Researcher: The target is a bacterial 4-hydroxy-4-methyl-2-oxoglutarate aldolase.

Target sequence: MNFSTADLFDDFDDQLQSCELSFQNFGGVKSFFGQISTIRCHEDNSLICQTLSESGQGKVLVIDGAGSLRRALVGDMIAELARSKDWSGIVVHSAIRDSVAIGNLQIGFKALGTNPRESTKTGSGFRNIPLQVGNICFTPNHWIYCDTDGIEVSPTNLLA

Starting minibinder sequence: DEDSSEDFEVFRLLVEKMQENGGSSSEKPIIERFLKKHGLDYSLDDLKDFSEEDFEKARKRVQ

Modeller: All structures and binding effects here come from computed models of the complex, not from measurements.

Researcher: The first round pairs V10Y with L13Q in the binder's first helix. What do Val10 and Leu13 touch?

Modeller: Nothing reliably, because the starting design, our first template, has no well-defined placement on the target. The pair is disfavored by the calculation. The variant's placement is also uncertain, so contacts cannot explain why.

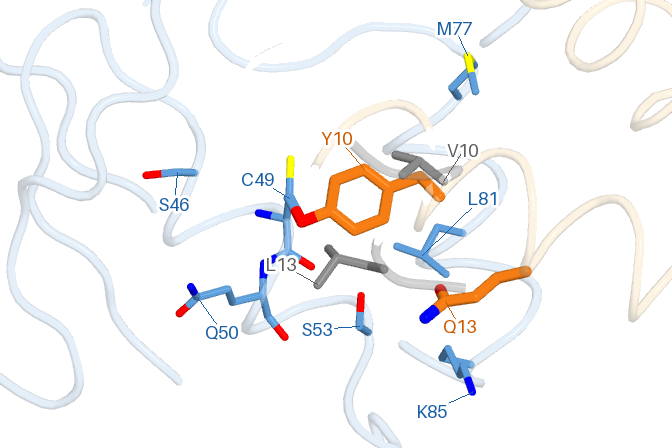
V10Y and L13Q near target Cys49, Ser53 and Met77, with old side chains gray, new ones orange and target residues blue. Throughout, dashed lines are the polar contacts of just the one model drawn; the text follows the consensus of the predictions, so the two can differ.

Researcher: What about D1I, replacing the aspartate at the binder's loop-like tip?

Modeller: Asp1 has no dependable partner, and predicted binding is essentially unchanged. Trading this terminal charge for a hydrophobic group leaves the complex unresolved.

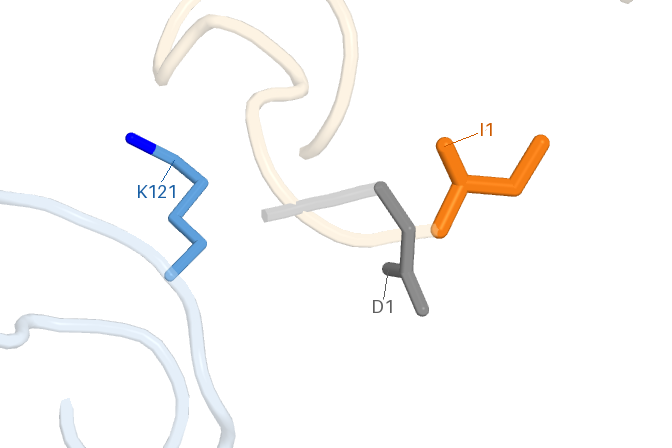
D1I with target Lys121.

Researcher: And F34D, in the second helix?

Modeller: Phe34 has no assignable contacts, and the modelled interface deteriorates. Aspartate finds no clear partner either. It is charged and a poor helix former, so it may unsettle the binder itself.

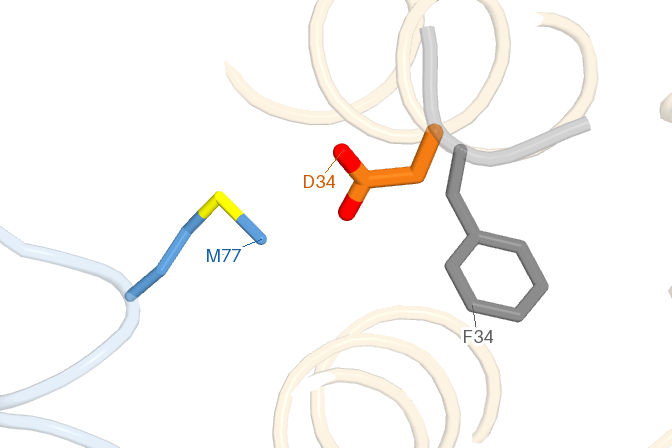
F34D with target Met77, the old binder overlaid on the new pose.

Researcher: R33W changes the neighboring Arg33, also without a known partner.

Modeller: It underperforms in silico. A flexible cation becomes a bulky aromatic, but with no trustworthy pose the cause stays open.

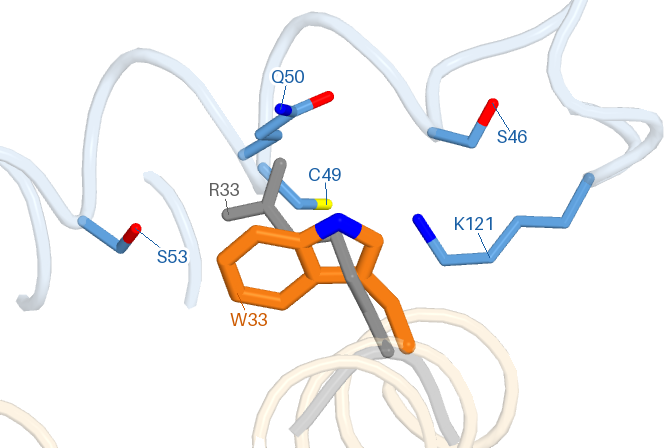
R33W near target Cys49, Gln50 and Ser53, the old binder overlaid on the new pose.

Researcher: Suppose the first helix takes D7L and V10K together?

Modeller: Neither Asp7 nor Val10 has established contacts, and the combination is predicted to impair binding. The binder still doesn't settle, and the two effects cannot be separated.

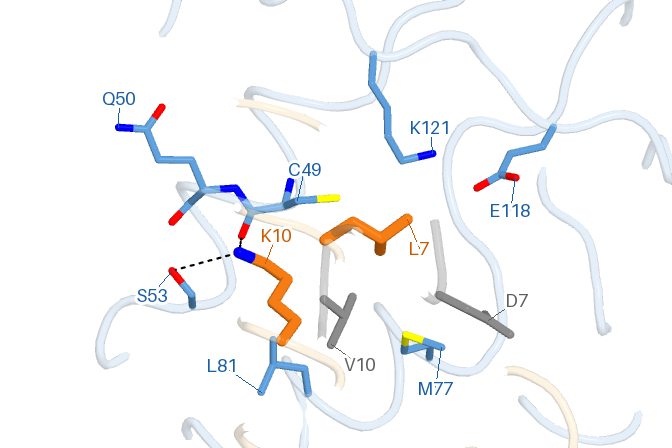
D7L and V10K near target Met77, Leu81 and Lys121.

Researcher: How about E27K with F34M, both in the second helix?

Modeller: What Glu27 and Phe34 touch is unknown. Reversing the charge while removing the ring is computed to be unfavorable, and no credible interface emerges to show why.

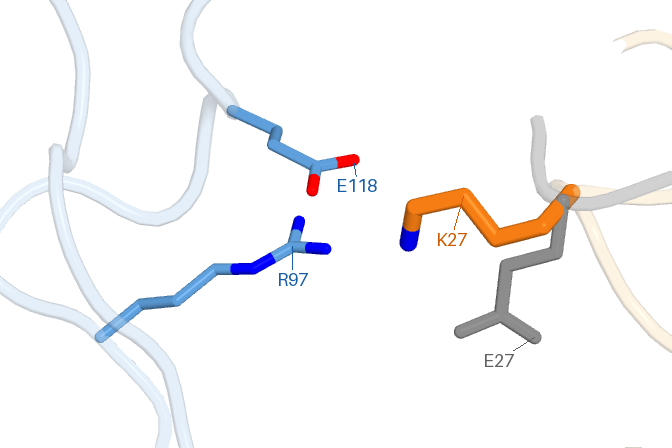
E27K with target Arg97 and Glu118, the old binder overlaid on the new pose.

Researcher: Next is L13Y alone, at the still unplaced Leu13.

Modeller: The calculation is indifferent. The larger aromatic side chain seems tolerated, but fails to anchor the binder.

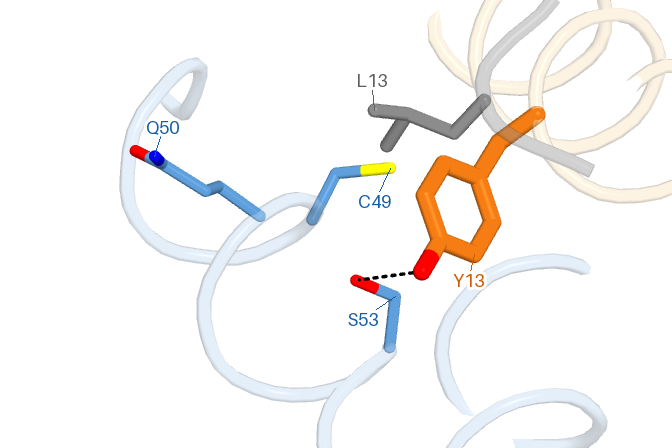
L13Y with target Cys49, Gln50 and Ser53.

Researcher: What if Glu27, with no firm contact, is neutralized by E27N?

Modeller: Predicted binding stays about level. Asn27 does hydrogen-bond to target Lys85 in the model, but that brings no overall gain, so the starting design remains the template.

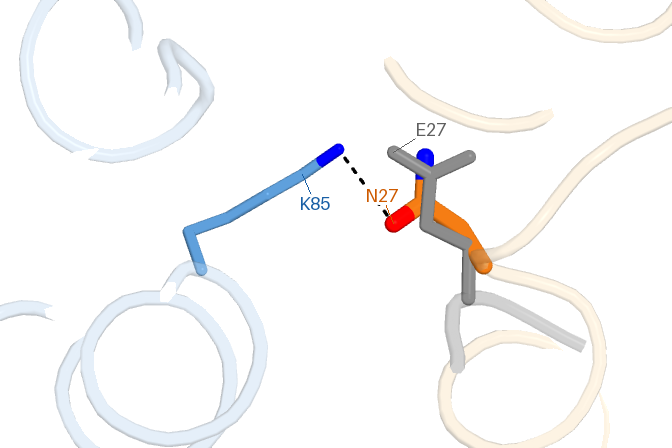
E27N with target Lys85.

Researcher: Now E9M and E16K replace two glutamates in the first helix.

Modeller: Neither has a defined partner beforehand. The modelled interface improves greatly, and this becomes the template. The binder now has a definite pose, with Met9 lying against target Asn45, Ser46, Cys49 and Lys121. Methionine is flexible and nonpolar, so it plausibly fits there without the cost of burying a carboxylate. Lys16 makes no lasting contact, though it could help by making the binder less negative. Since they arrive together, neither earns sole credit.

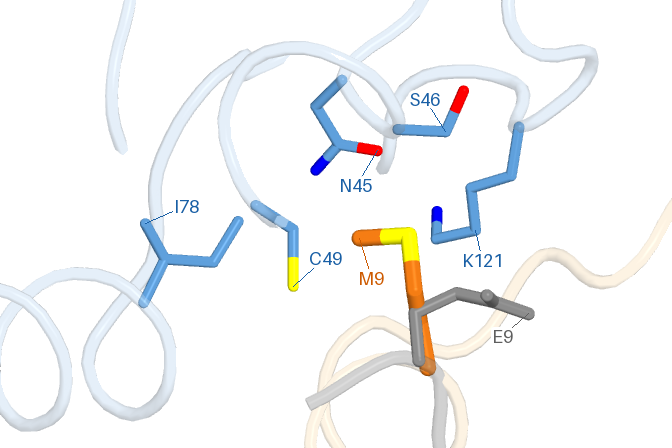
E9M with target Asn45, Ser46, Cys49, Ile78 and Lys121.

Researcher: On that template, what does E6K replace?

Modeller: Glu6, in the first helix, hydrogen-bonds to the backbone of target Gly75, Met77 and Ile78 and nestles against them. Its own backbone bonds to target Glu118, while the like-charged Asp76 and Asp98 lie close by. The substitution is strongly disfavored, and the defined pose disappears. Those acids might seem to invite lysine, but a carboxylate can accept hydrogen bonds from the backbone NH groups at the start of a target helix, and lysine cannot. That probably matters more.

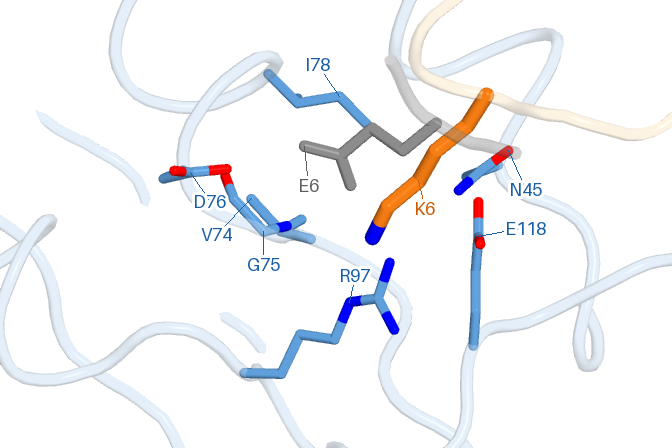
E6K near target Gly75, Asp76, Ile78 and Glu118.

Researcher: And S5K with V10A?

Modeller: Ser5, in the binder's opening loop, only grazes target Glu118 and Lys121, while Val10 sits against target Cys49, Met77 and Ile78. The pair underperforms badly in silico, leaving no reliable placement. Alanine may leave that hydrophobic patch underfilled, or Lys5 may be repelled by Lys121. Every replacement of Val10 so far has come with a second substitution, so its role is only inferred.

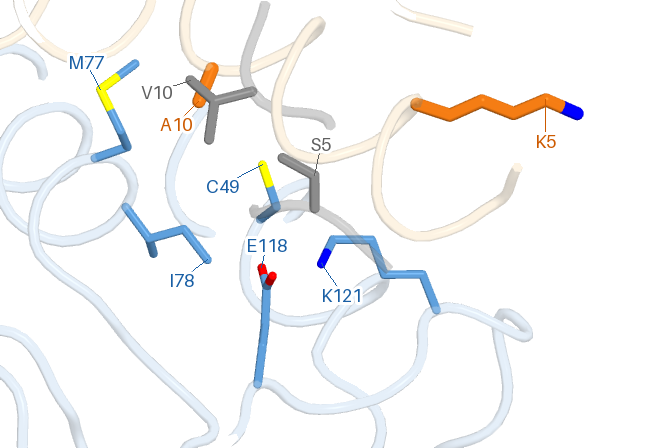
S5K and V10A near target Cys49, Met77, Ile78 and Lys121.

Researcher: What happens in the second helix with S26Y and I30R?

Modeller: Ser26 rests on target Ser84 and hydrogen-bonds to its backbone, and Ile30 contacts target Met77, Glu80 and Leu81. Together the substitutions are predicted to impair binding severely, and the pose becomes uncertain. Both add bulk where the helix runs close to the target, and arginine brings charge to a partly hydrophobic surface. Either could be responsible.

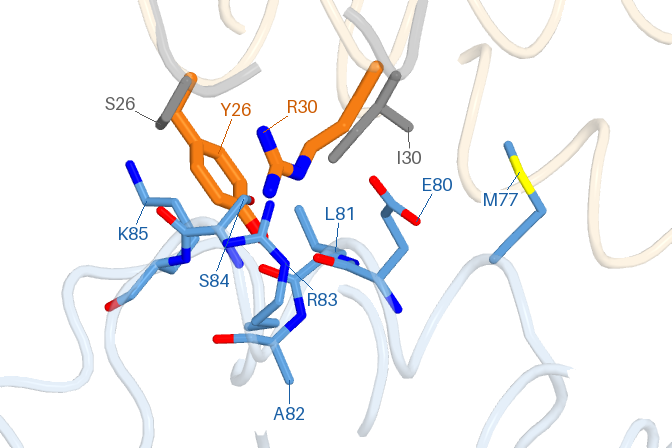
S26Y and I30R near target Met77, Glu80, Leu81 and Ser84, the variant overlaid on the earlier design's pose.

Researcher: Back in the first helix, how does K17Q fare?

Modeller: Lys17 hydrogen-bonds to the backbone of target Ser53 and sits near the like-charged Lys85. The computed effect is negligible, so the template keeps lysine. Gln17 retains the backbone bond and adds one to Lys85, which binder Glu27 now also touches. Apparently either side chain can serve Ser53, and the charge repulsion costs little.

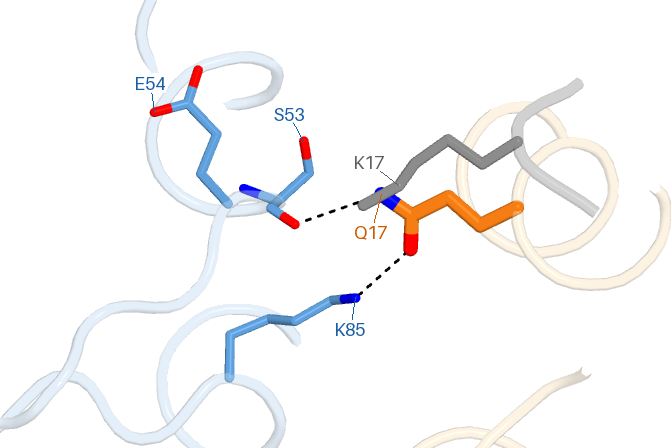
K17Q with target Ser53, Glu54 and Lys85.

Researcher: I30V trims the isoleucine that lies against target Met77, Glu80 and Leu81.

Modeller: That is computed to be favorable, and it joins the template. Val30 itself touches only Glu80, but its neighbors gain: binder Glu27 meets target Lys85, Arg33 leans on Glu80, and Lys37 forms a salt bridge with Asp76. Meanwhile, binder Glu6 loses its packing against Met77, and Leu13 against Cys49. The smaller side chain probably lets the second helix reseat and bring its charges to their partners.

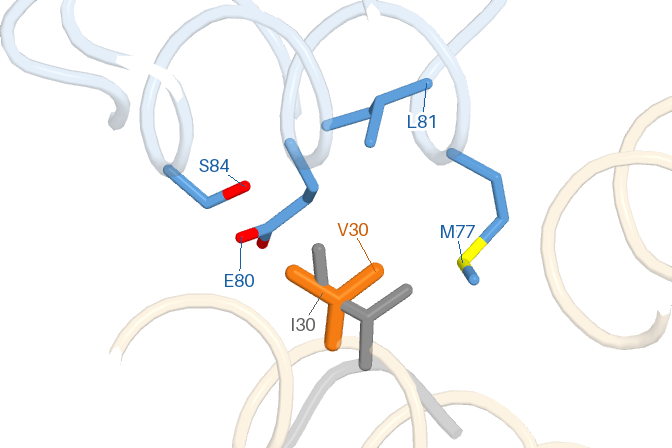
I30V with target Met77, Glu80, Leu81 and Ser84.

Researcher: Then K37R, at the second-helix lysine paired with target Asp76?

Modeller: The modelled interface deteriorates sharply, and the binder no longer has a convincing position. Arginine keeps the charge, so its larger, flat head group may fit poorly, but the contacts don't account for so large a loss.

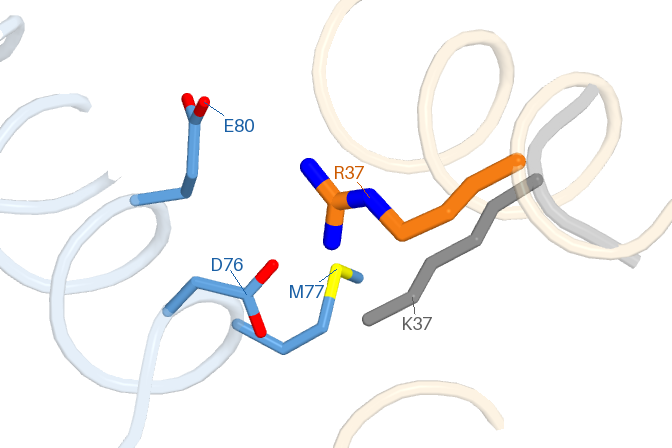
K37R with target Asp76, Met77 and Glu80, the variant overlaid on the earlier design's pose.

Researcher: What about L13I, now that Leu13 rests on target Ser53?

Modeller: The calculation disfavors it. Ile13 contacts target Cys49 instead of Ser53. Isoleucine branches right beside the backbone, which may spoil its reach and suit the helix less well. Tyrosine, which lacks that branch, was neutral here, although in a design with no settled pose.

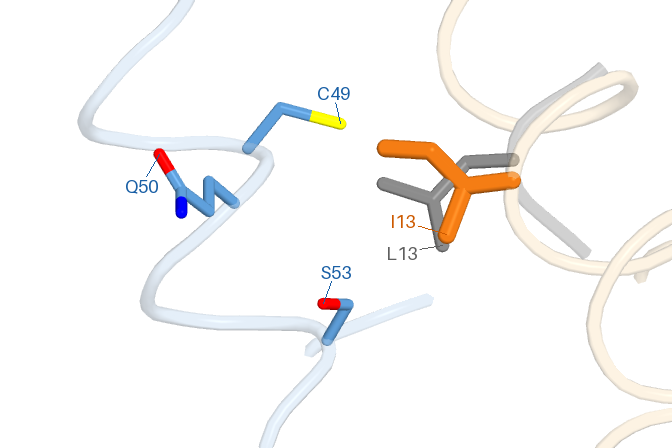
L13I with target Cys49, Gln50 and Ser53.

Researcher: And E6D together with L13I?

Modeller: In the template, Glu6 bonds to the backbone of target Gly75, Met77 and Ile78, and Leu13 touches Ser53. This pair underperforms in silico. Asp6 still touches Ile78 and keeps the backbone link to Glu118, but gives up the other backbone bonds for a hydrogen bond to target Asn45 and a salt bridge with Lys121, close to Glu118's negative charge. Ile13 again shifts to Cys49, and binder Ser4 and Lys17 lose their bonds to Lys121 and Ser53. Aspartate looks too short for glutamate's site, but L13I is unfavorable alone, so the loss cannot be pinned on E6D.

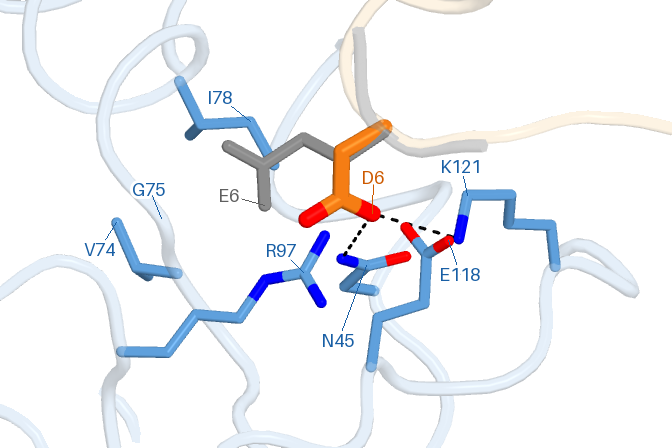
E6D near target Asn45, Gly75, Ile78, Glu118 and Lys121.

Researcher: Which design comes out best overall?

Modeller: The one carrying E9M, E16K and I30V. It far outperforms the start in silico and has a confidently predicted interface.

Final sequence: DEDSSEDFMVFRLLVKKMQENGGSSSEKPVIERFLKKHGLDYSLDDLKDFSEEDFEKARKRVQ

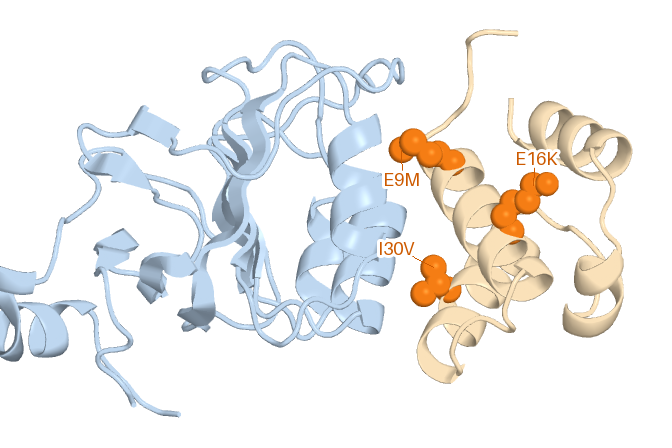
The final complex, with the target pale blue, the binder pale orange and side chains that differ from the start as orange spheres.

Researcher: So what does this target want from a binder?

Modeller: On the first helix, the predictions favor glutamate at position 6, long enough to reach the target backbone at Gly75, Met77 and Ile78. They favor nonpolar side chains alongside it: Met9, introduced with Lys16, by target Cys49, Val10 on Met77 and Ile78, Leu13 on Ser53, and the untested Leu14 on Leu81. Position 17 can be lysine or glutamine, bonding to the backbone of Ser53.

On the second helix, they favor compact Ser26 and Val30, with Phe34 covering target Met77. Complementary charges complete the modelled interface, with binder Glu27, Arg33 and Lys37 pairing with target Lys85, Glu80 and Asp76 respectively.

The calculations argue against lysine at position 6, isoleucine at 13 and arginine at 37. With less certainty, since the evidence comes from paired substitutions or unsettled poses, they also discourage replacing Val10, Arg33 or Phe34, and adding bulk at 26 and 30.